Binder mutations against a BON domain protein

A leucine juts from a strand of the target, a BON domain-containing protein from Nitrospirota, offering a hydrophobic patch among threonines and acidic residues. Facing it is a helical minibinder of 78 residues. All structures and binding effects here are model predictions, and experiments might show something different.

Target sequence: MLRPHRWLLLFLLSTSVGCLLPAPTTLPDSPQDGEISSRVEGRLAADEQGGLSDILVTTEHGTVTLTGTVQRAERKAKAAELARQVPGVRRVKNDLEIRATSAP

Starting binder: SDMITRTVEAIARRYGISESTARLLRALAIKAKEAGKESTRQRILRFMERQLQKMMKELGMPGAVPTIMTRLRMAINA

Computed backbone of the complex, before any changes:
Amino acid sequence: MLRPHRWLLLFLLSTSVGCLLPAPTTLPDSPQDGEISSRVEGRLAADEQGGLSDILVTTEHGTVTLTGTVQRAERKAKAAELARQVPGVRRVKNDLEIRATSAP
Amino acid sequence: SDMITRTVEAIARRYGISESTARLLRALAIKAKEAGKESTRQRILRFMERQLQKMMKELGMPGAVPTIMTRLRMAINA
């Protein structure tokens, strides 16, 4: 006796209906990531010692990535410290490179 | 990807750009290609242009920046 498999298909379809809050793995986090990037960028630019205003800040899932160059290792460490002070930052990837300006 | 890498290497050879700057340009171009939002892509592109302006001014070739940026944009969009 063949049973129609339409019930199996309906069961699968009904379990996935109306998911306004799915957990997609590839979508970026909510506007929080954009806000975090802006706040980190603002704190870097406000640093009185300077040298941190020319850093690209991007945020994914609360992980802040700092990309660019700085002149000293202390500046690199300071940038990561300032980024961690921003609410919502879970991890900091410090991709800054140290570039001395001594000679080309 | 491969197009970005080849374009950055060609630019670095032609204009004498340091390996550290070339790595930065490649990383930024990859981030720009993978950006999900147009505002993020434009932020990355503006940052790339600022970095090139500084470097090419030091090399005495500030006029090369638009040409380099055009090649980078083409590679990002390829």

Each mutant is made from, and compared with, the best design so far, called the parent sequence.

In the binder's third helix, R43 forms a salt bridge with target E41 and leans on L56, while F47 lies across target D54, I55 and L56. Does binding get worse or better with R43L and F47I? Far worse, the model predicts. The mutant has no reliable placement on the target. Losing the charge pair, the broad aromatic ring or both could be responsible.

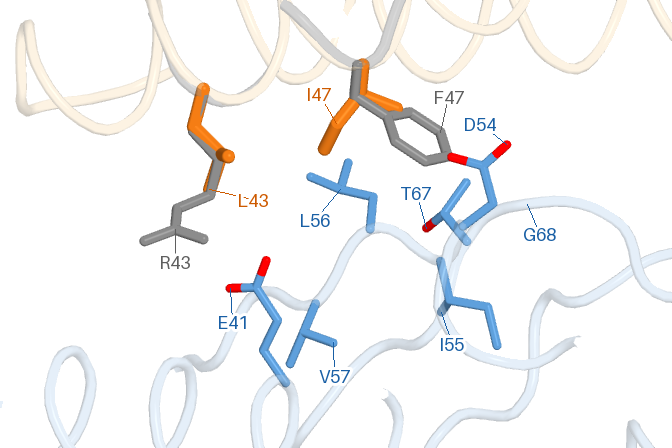
R43L and F47I, with old side chains in gray, new ones in orange and target residues, including E41, D54, I55 and L56, in blue. The close-ups each come from a single predicted structure, whose polar contacts are dashed; the description keeps to bonds found in a majority of the models.

G36, in a binder loop, makes no lasting contact with the target. Would the G36K mutant outcompete the parent sequence? Plausibly not; they look evenly matched in the prediction. The lysine only grazes target E60, perhaps too lightly for the opposite charges to matter. The parent sequence stays.

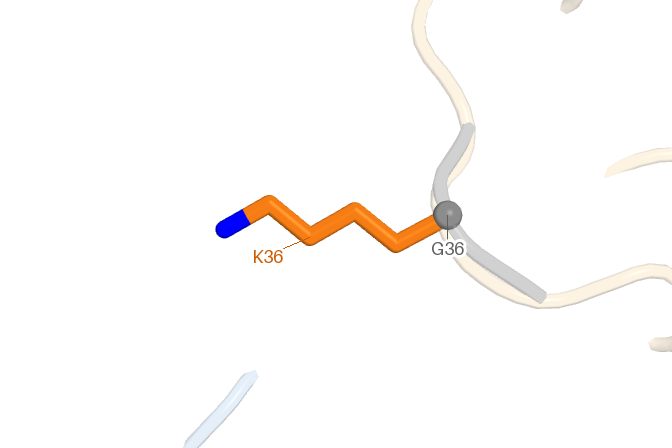
G36K, with no target residue near enough to be drawn.

Binder F47 covers target D54 through L56, and R50, a helical turn away, just brushes D54. Do F47K and R50K weaken binding? Yes, predicted binding falls sharply, and no convincing complex emerges. R50K keeps its charge, so the likelier cause is a charged lysine replacing a ring against hydrophobic residues, though the pair cannot establish that.

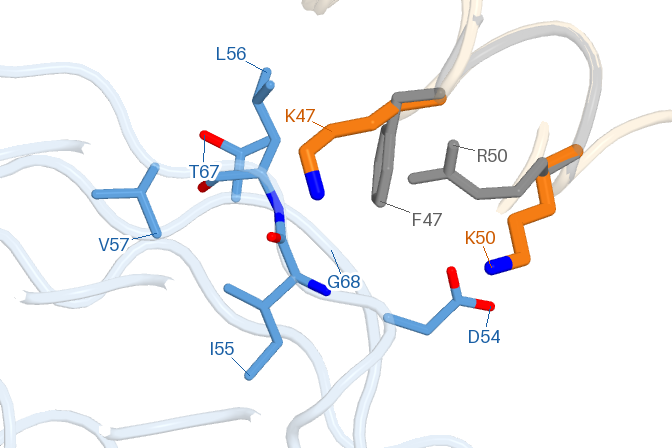
F47K and R50K beside target D54, I55 and L56.

K31, in the binder's second helix, rests against target T67. Does the K31M mutant hold onto the target as well as before? No, it is expected to hold less well, and its position becomes uncertain. Methionine offers a similar length without the charge, which suggests that the amino group matters on this acidic surface.

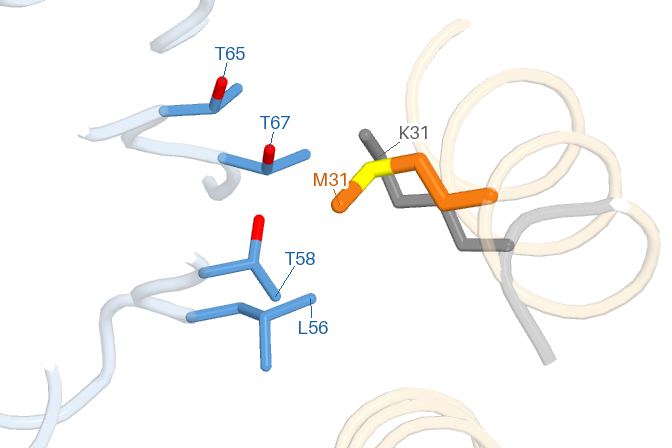
K31M near target T58, T65 and T67.

Is binding worse or better with F47P, which takes away the binder ring lying on target D54, I55 and L56? Much worse, by prediction, with no dependable binding arrangement. Proline offers little packing surface and tends to disrupt a helix, and either effect could contribute. The starting binder remains the parent sequence.

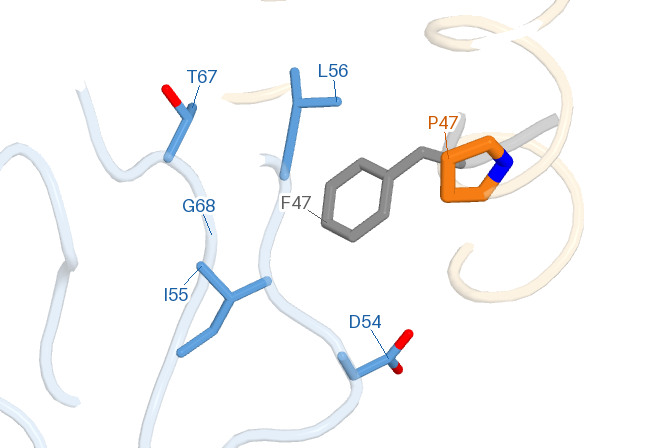
F47P facing target D54, I55 and L56.

Binder T21, in the second helix, skims target R99, and Q51, in the third, hydrogen bonds to target D54. Would a mutant with T21D and Q51R outcompete the parent sequence? Yes, the prediction is that it would, and both mutations carry forward.

R51 lies against target D54 and forms a salt bridge with it, while D21 has no stable contact. Elsewhere, binder K37 gains a salt bridge with target D33, binder T40 settles on target T58, and binder R43 leaves target L56. The charge pair at D54 is a reasonable explanation, but neither mutation is tested alone.

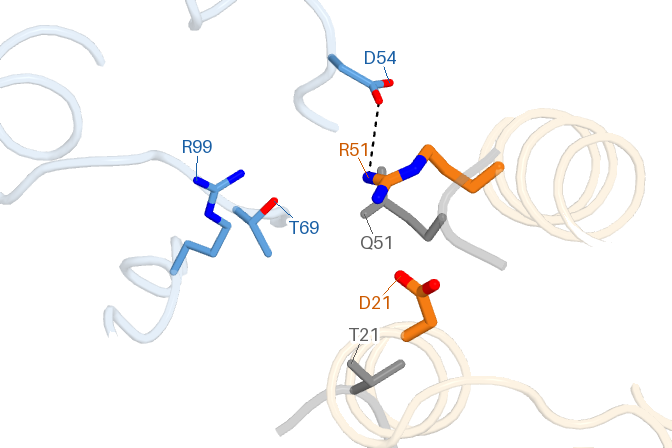
Q51R and T21D with target D54, T69 and R99.

With binder R51 paired to target D54 and F47 covering D54 through L56, does a mutant bearing F47M and R51F hold on as well? No, its modelled hold is far poorer, and it cannot be placed with confidence. Phenylalanine cannot supply the salt bridge, and methionine lacks the flat ring, so both substitutions may hurt.

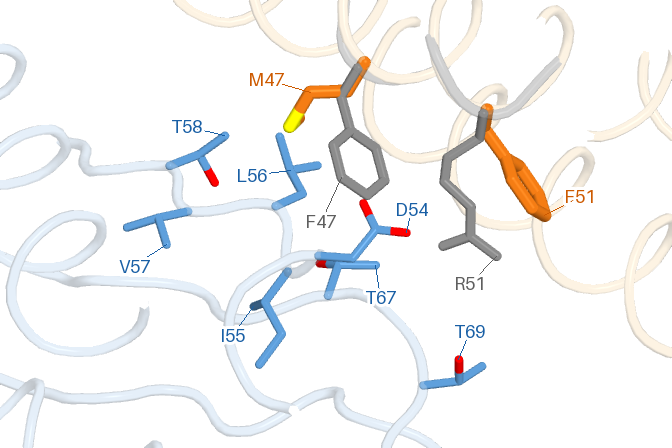
F47M and R51F near target D54, I55, L56 and T69.

S20, in the binder's second helix, has no regular partner on the target. Does S20Q weaken binding? No, it strengthens predicted binding and joins the parent sequence. Q20 hydrogen bonds to target E97 and the backbone of I98 and A100, and rests on R99. Glutamine's extra length probably brings its amide, which can both donate and accept hydrogen bonds, to a loop that serine cannot reach.

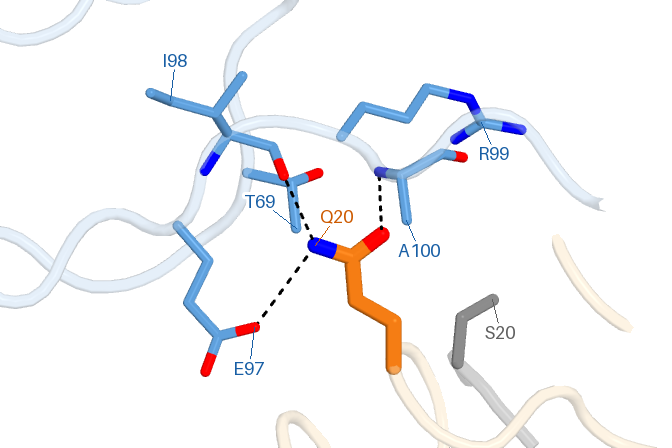
S20Q beside target E97, I98, R99 and A100.

Binder loop residue K37 now touches target D29 and hydrogen bonds to its backbone, while F47 still spans target D54 through L56. Do K37Y and F47L make binding worse or better? Far worse, according to the model, which finds no trustworthy pose. Leucine may be too small to stand in for the ring, and tyrosine may also upset the loop contact.

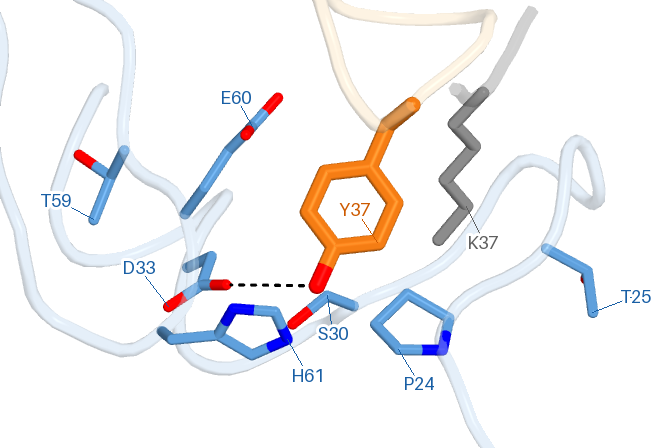
K37Y near target S30, D33, E60 and H61.

L24, in the binder's second helix, only glances off target T67 and G68. Would L24K, together with F47L at the contact with target D54 through L56, outcompete the parent sequence? No, it is predicted to lose by a wide margin, leaving its contacts unresolved. Sharing F47L with the previous mutant casts suspicion on that mutation, although the new lysine could carry its own cost.

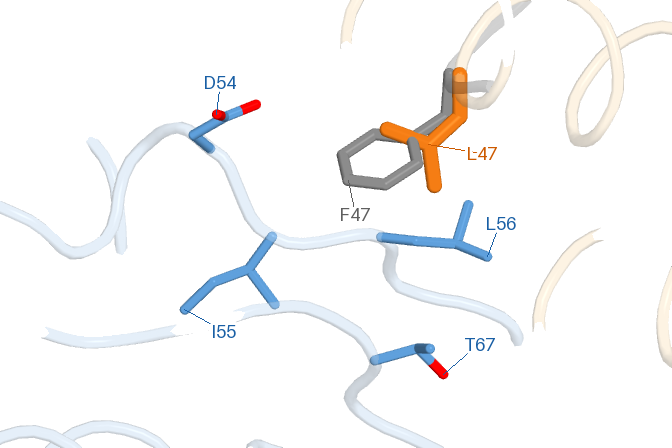
F47L with target D54, I55, L56 and T67.

Binder L28, in the second helix, sits against target L56 and T67, and K37 bonds to the backbone of target D29. Do L28I and K37N weaken binding? Yes, in the model they do.

I28 makes no consistent contact, and N37 touches D29 without the hydrogen bond. Binder Q20 also loses its bonds to the backbone of target I98 and A100. Isoleucine branches closer to the backbone than leucine and asparagine is shorter than lysine, so poorer reach at either site may shift the binder.

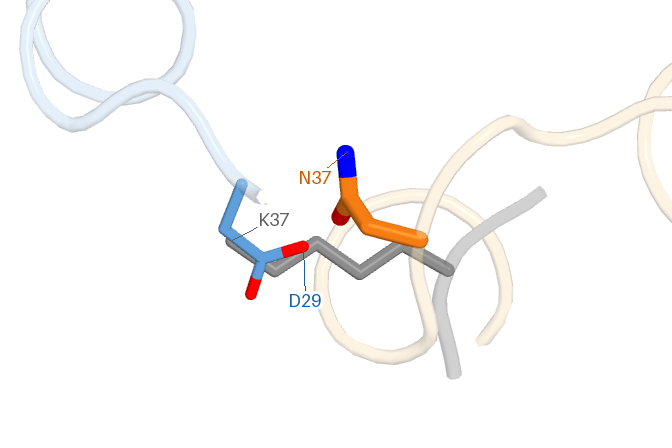
K37N next to target D29.

Binder L28 and F47 both meet target L56, with L28 also on T67 and F47 on D54 and I55. Does a mutant with L28H and F47V keep as good a hold? No, the computed hold is much weaker, with no clear docking position. A polar histidine and a small valine probably leave the target's leucine poorly covered, though their separate effects are unknown.

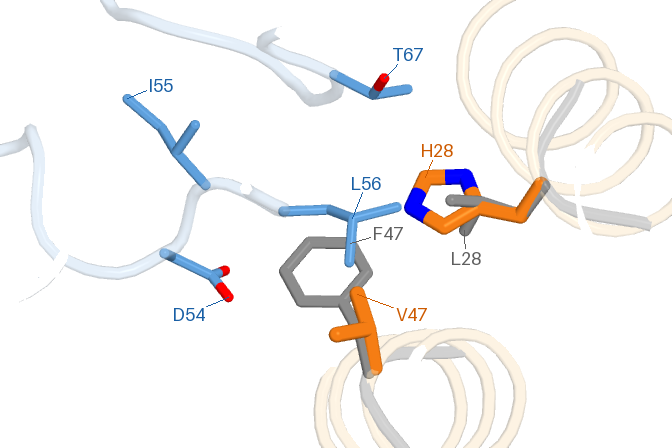
F47V and L28H around target D54, I55, L56 and T67.

In the binder's third helix, T40 nestles against target T58, and R51 pairs with target D54 while lying near the like charge of R99. Would T40R with R51K outcompete the parent sequence? No, it is expected to fall far behind, and the model cannot settle on a complex. Arginine may crowd T58, or the shorter lysine may pair less well with D54.

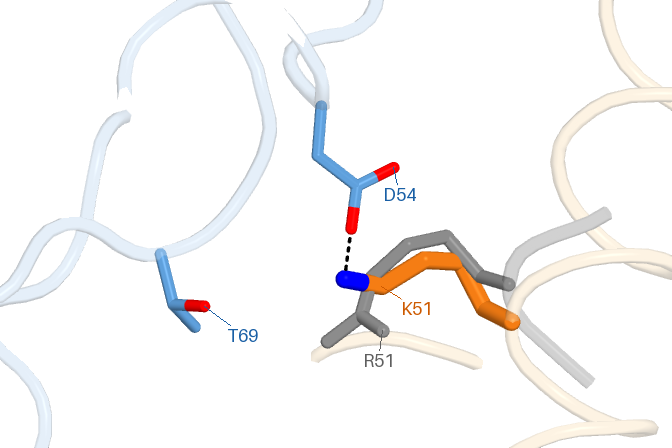
R51K near target D54 and T69.

Binder Q20 hydrogen bonds to target E97, I98 and A100, and F47 overlies target D54 through L56. Is binding worse or better with Q20M and F47E? Much worse, as predicted here, and the bound geometry is unclear. Methionine cannot reproduce the amide's hydrogen bonds, while glutamate would put a negative charge beside D54 and a hydrophobic patch. Either could explain the drop.

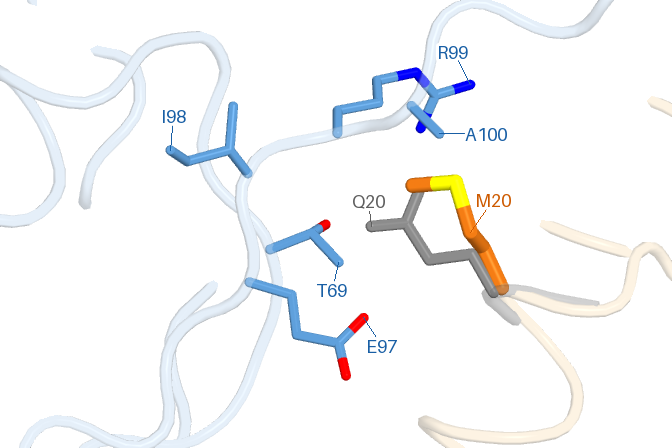
Q20M with target T69, E97, I98, R99 and A100.

In the binder loop, G36 has no steady partner and K37 contacts target D29. Do G36K and K37S weaken binding? No, they strengthen it in the prediction, and both enter the parent sequence.

K36 now lies against target E60, while S37 only brushes D29. Moving the lysine along by one position may suit the acidic E60. G36K alone makes little difference in the starting binder, so the gain may depend on K37S or on the mutations adopted in between.

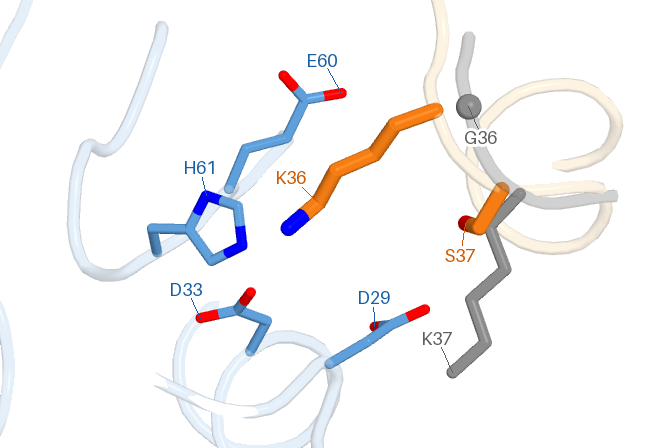
K37S and G36K near target D29, D33, E60 and H61.

I44, in the binder's third helix, fits against target L56 and T58. Does the I44F mutant hold on as well as before? No, its predicted grip is far weaker, and no credible pose results. Both side chains are hydrophobic, so the likely problem is shape: the ring may be too bulky for the space between helix and strand.

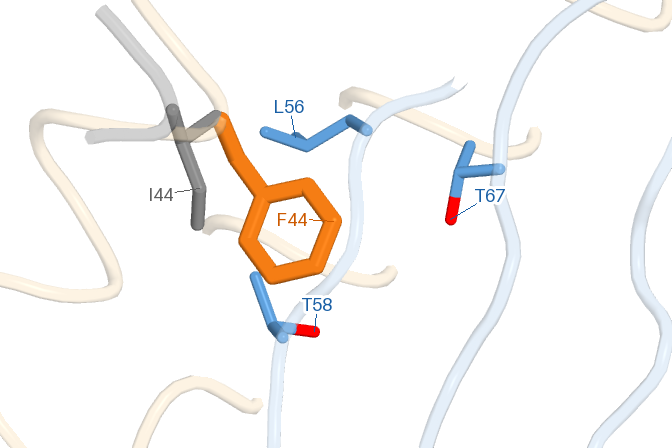
I44F facing target L56, T58 and T67.

Does binding get worse or better when F47M alone replaces the binder ring on target D54, I55 and L56? Far worse, the model indicates, again without a reliable placement. Hydrophobic character by itself seems insufficient here, and a flexible methionine probably cannot match the rigid, flat face of phenylalanine.

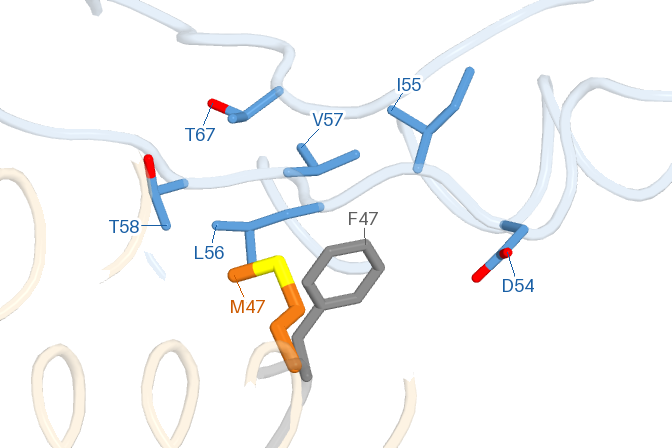
F47M beside target D54, I55, L56 and V57.

The best design overall carries S20Q, T21D, G36K, K37S and Q51R. It is predicted to bind far better than the starting binder, and its interface is modelled with confidence.

Final binder: SDMITRTVEAIARRYGISEQDARLLRALAIKAKEAKSESTRQRILRFMERRLQKMMKELGMPGAVPTIMTRLRMAINA

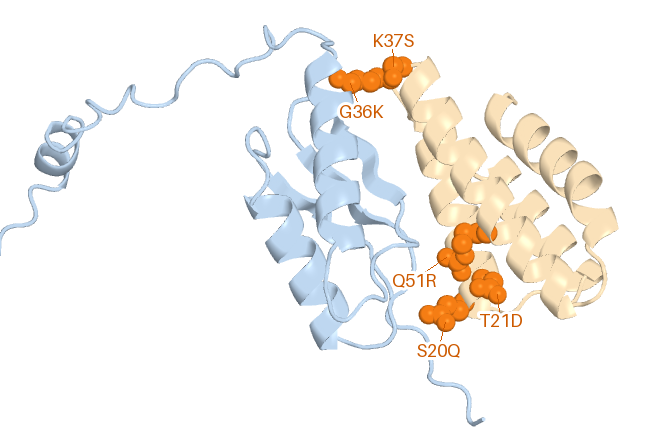
The whole final complex, with the target in pale blue, the binder in pale orange and side chains that differ from the start as orange spheres.

What, then, does this target want from a binder? The predictions favor a closely fitted hydrophobic center, with binder F47 across target D54 through L56, binder I44 against target L56 and T58, and binder L28 and T40 on target T67 and T58, respectively. The evidence is firmest for phenylalanine at 47 and isoleucine at 44, since positions 28 and 40 change only in paired mutations.

Around that center, they favor positive side chains facing the target's acids: binder R51 with target D54, K31 with D95 and K36 with E60. Binder R23 and R43 likewise pair with target E97 and E41, though neither is tested alone. A long polar side chain suits binder position 20, where glutamine in the final design rests on target T69 and hydrogen bonds to the backbone of I98.

The changes to avoid are a bulky ring at binder position 44, removal of the charge at 31 and, above all, replacement of F47. Every mutant lacking that phenylalanine is predicted to bind far worse, even when the substitute is hydrophobic.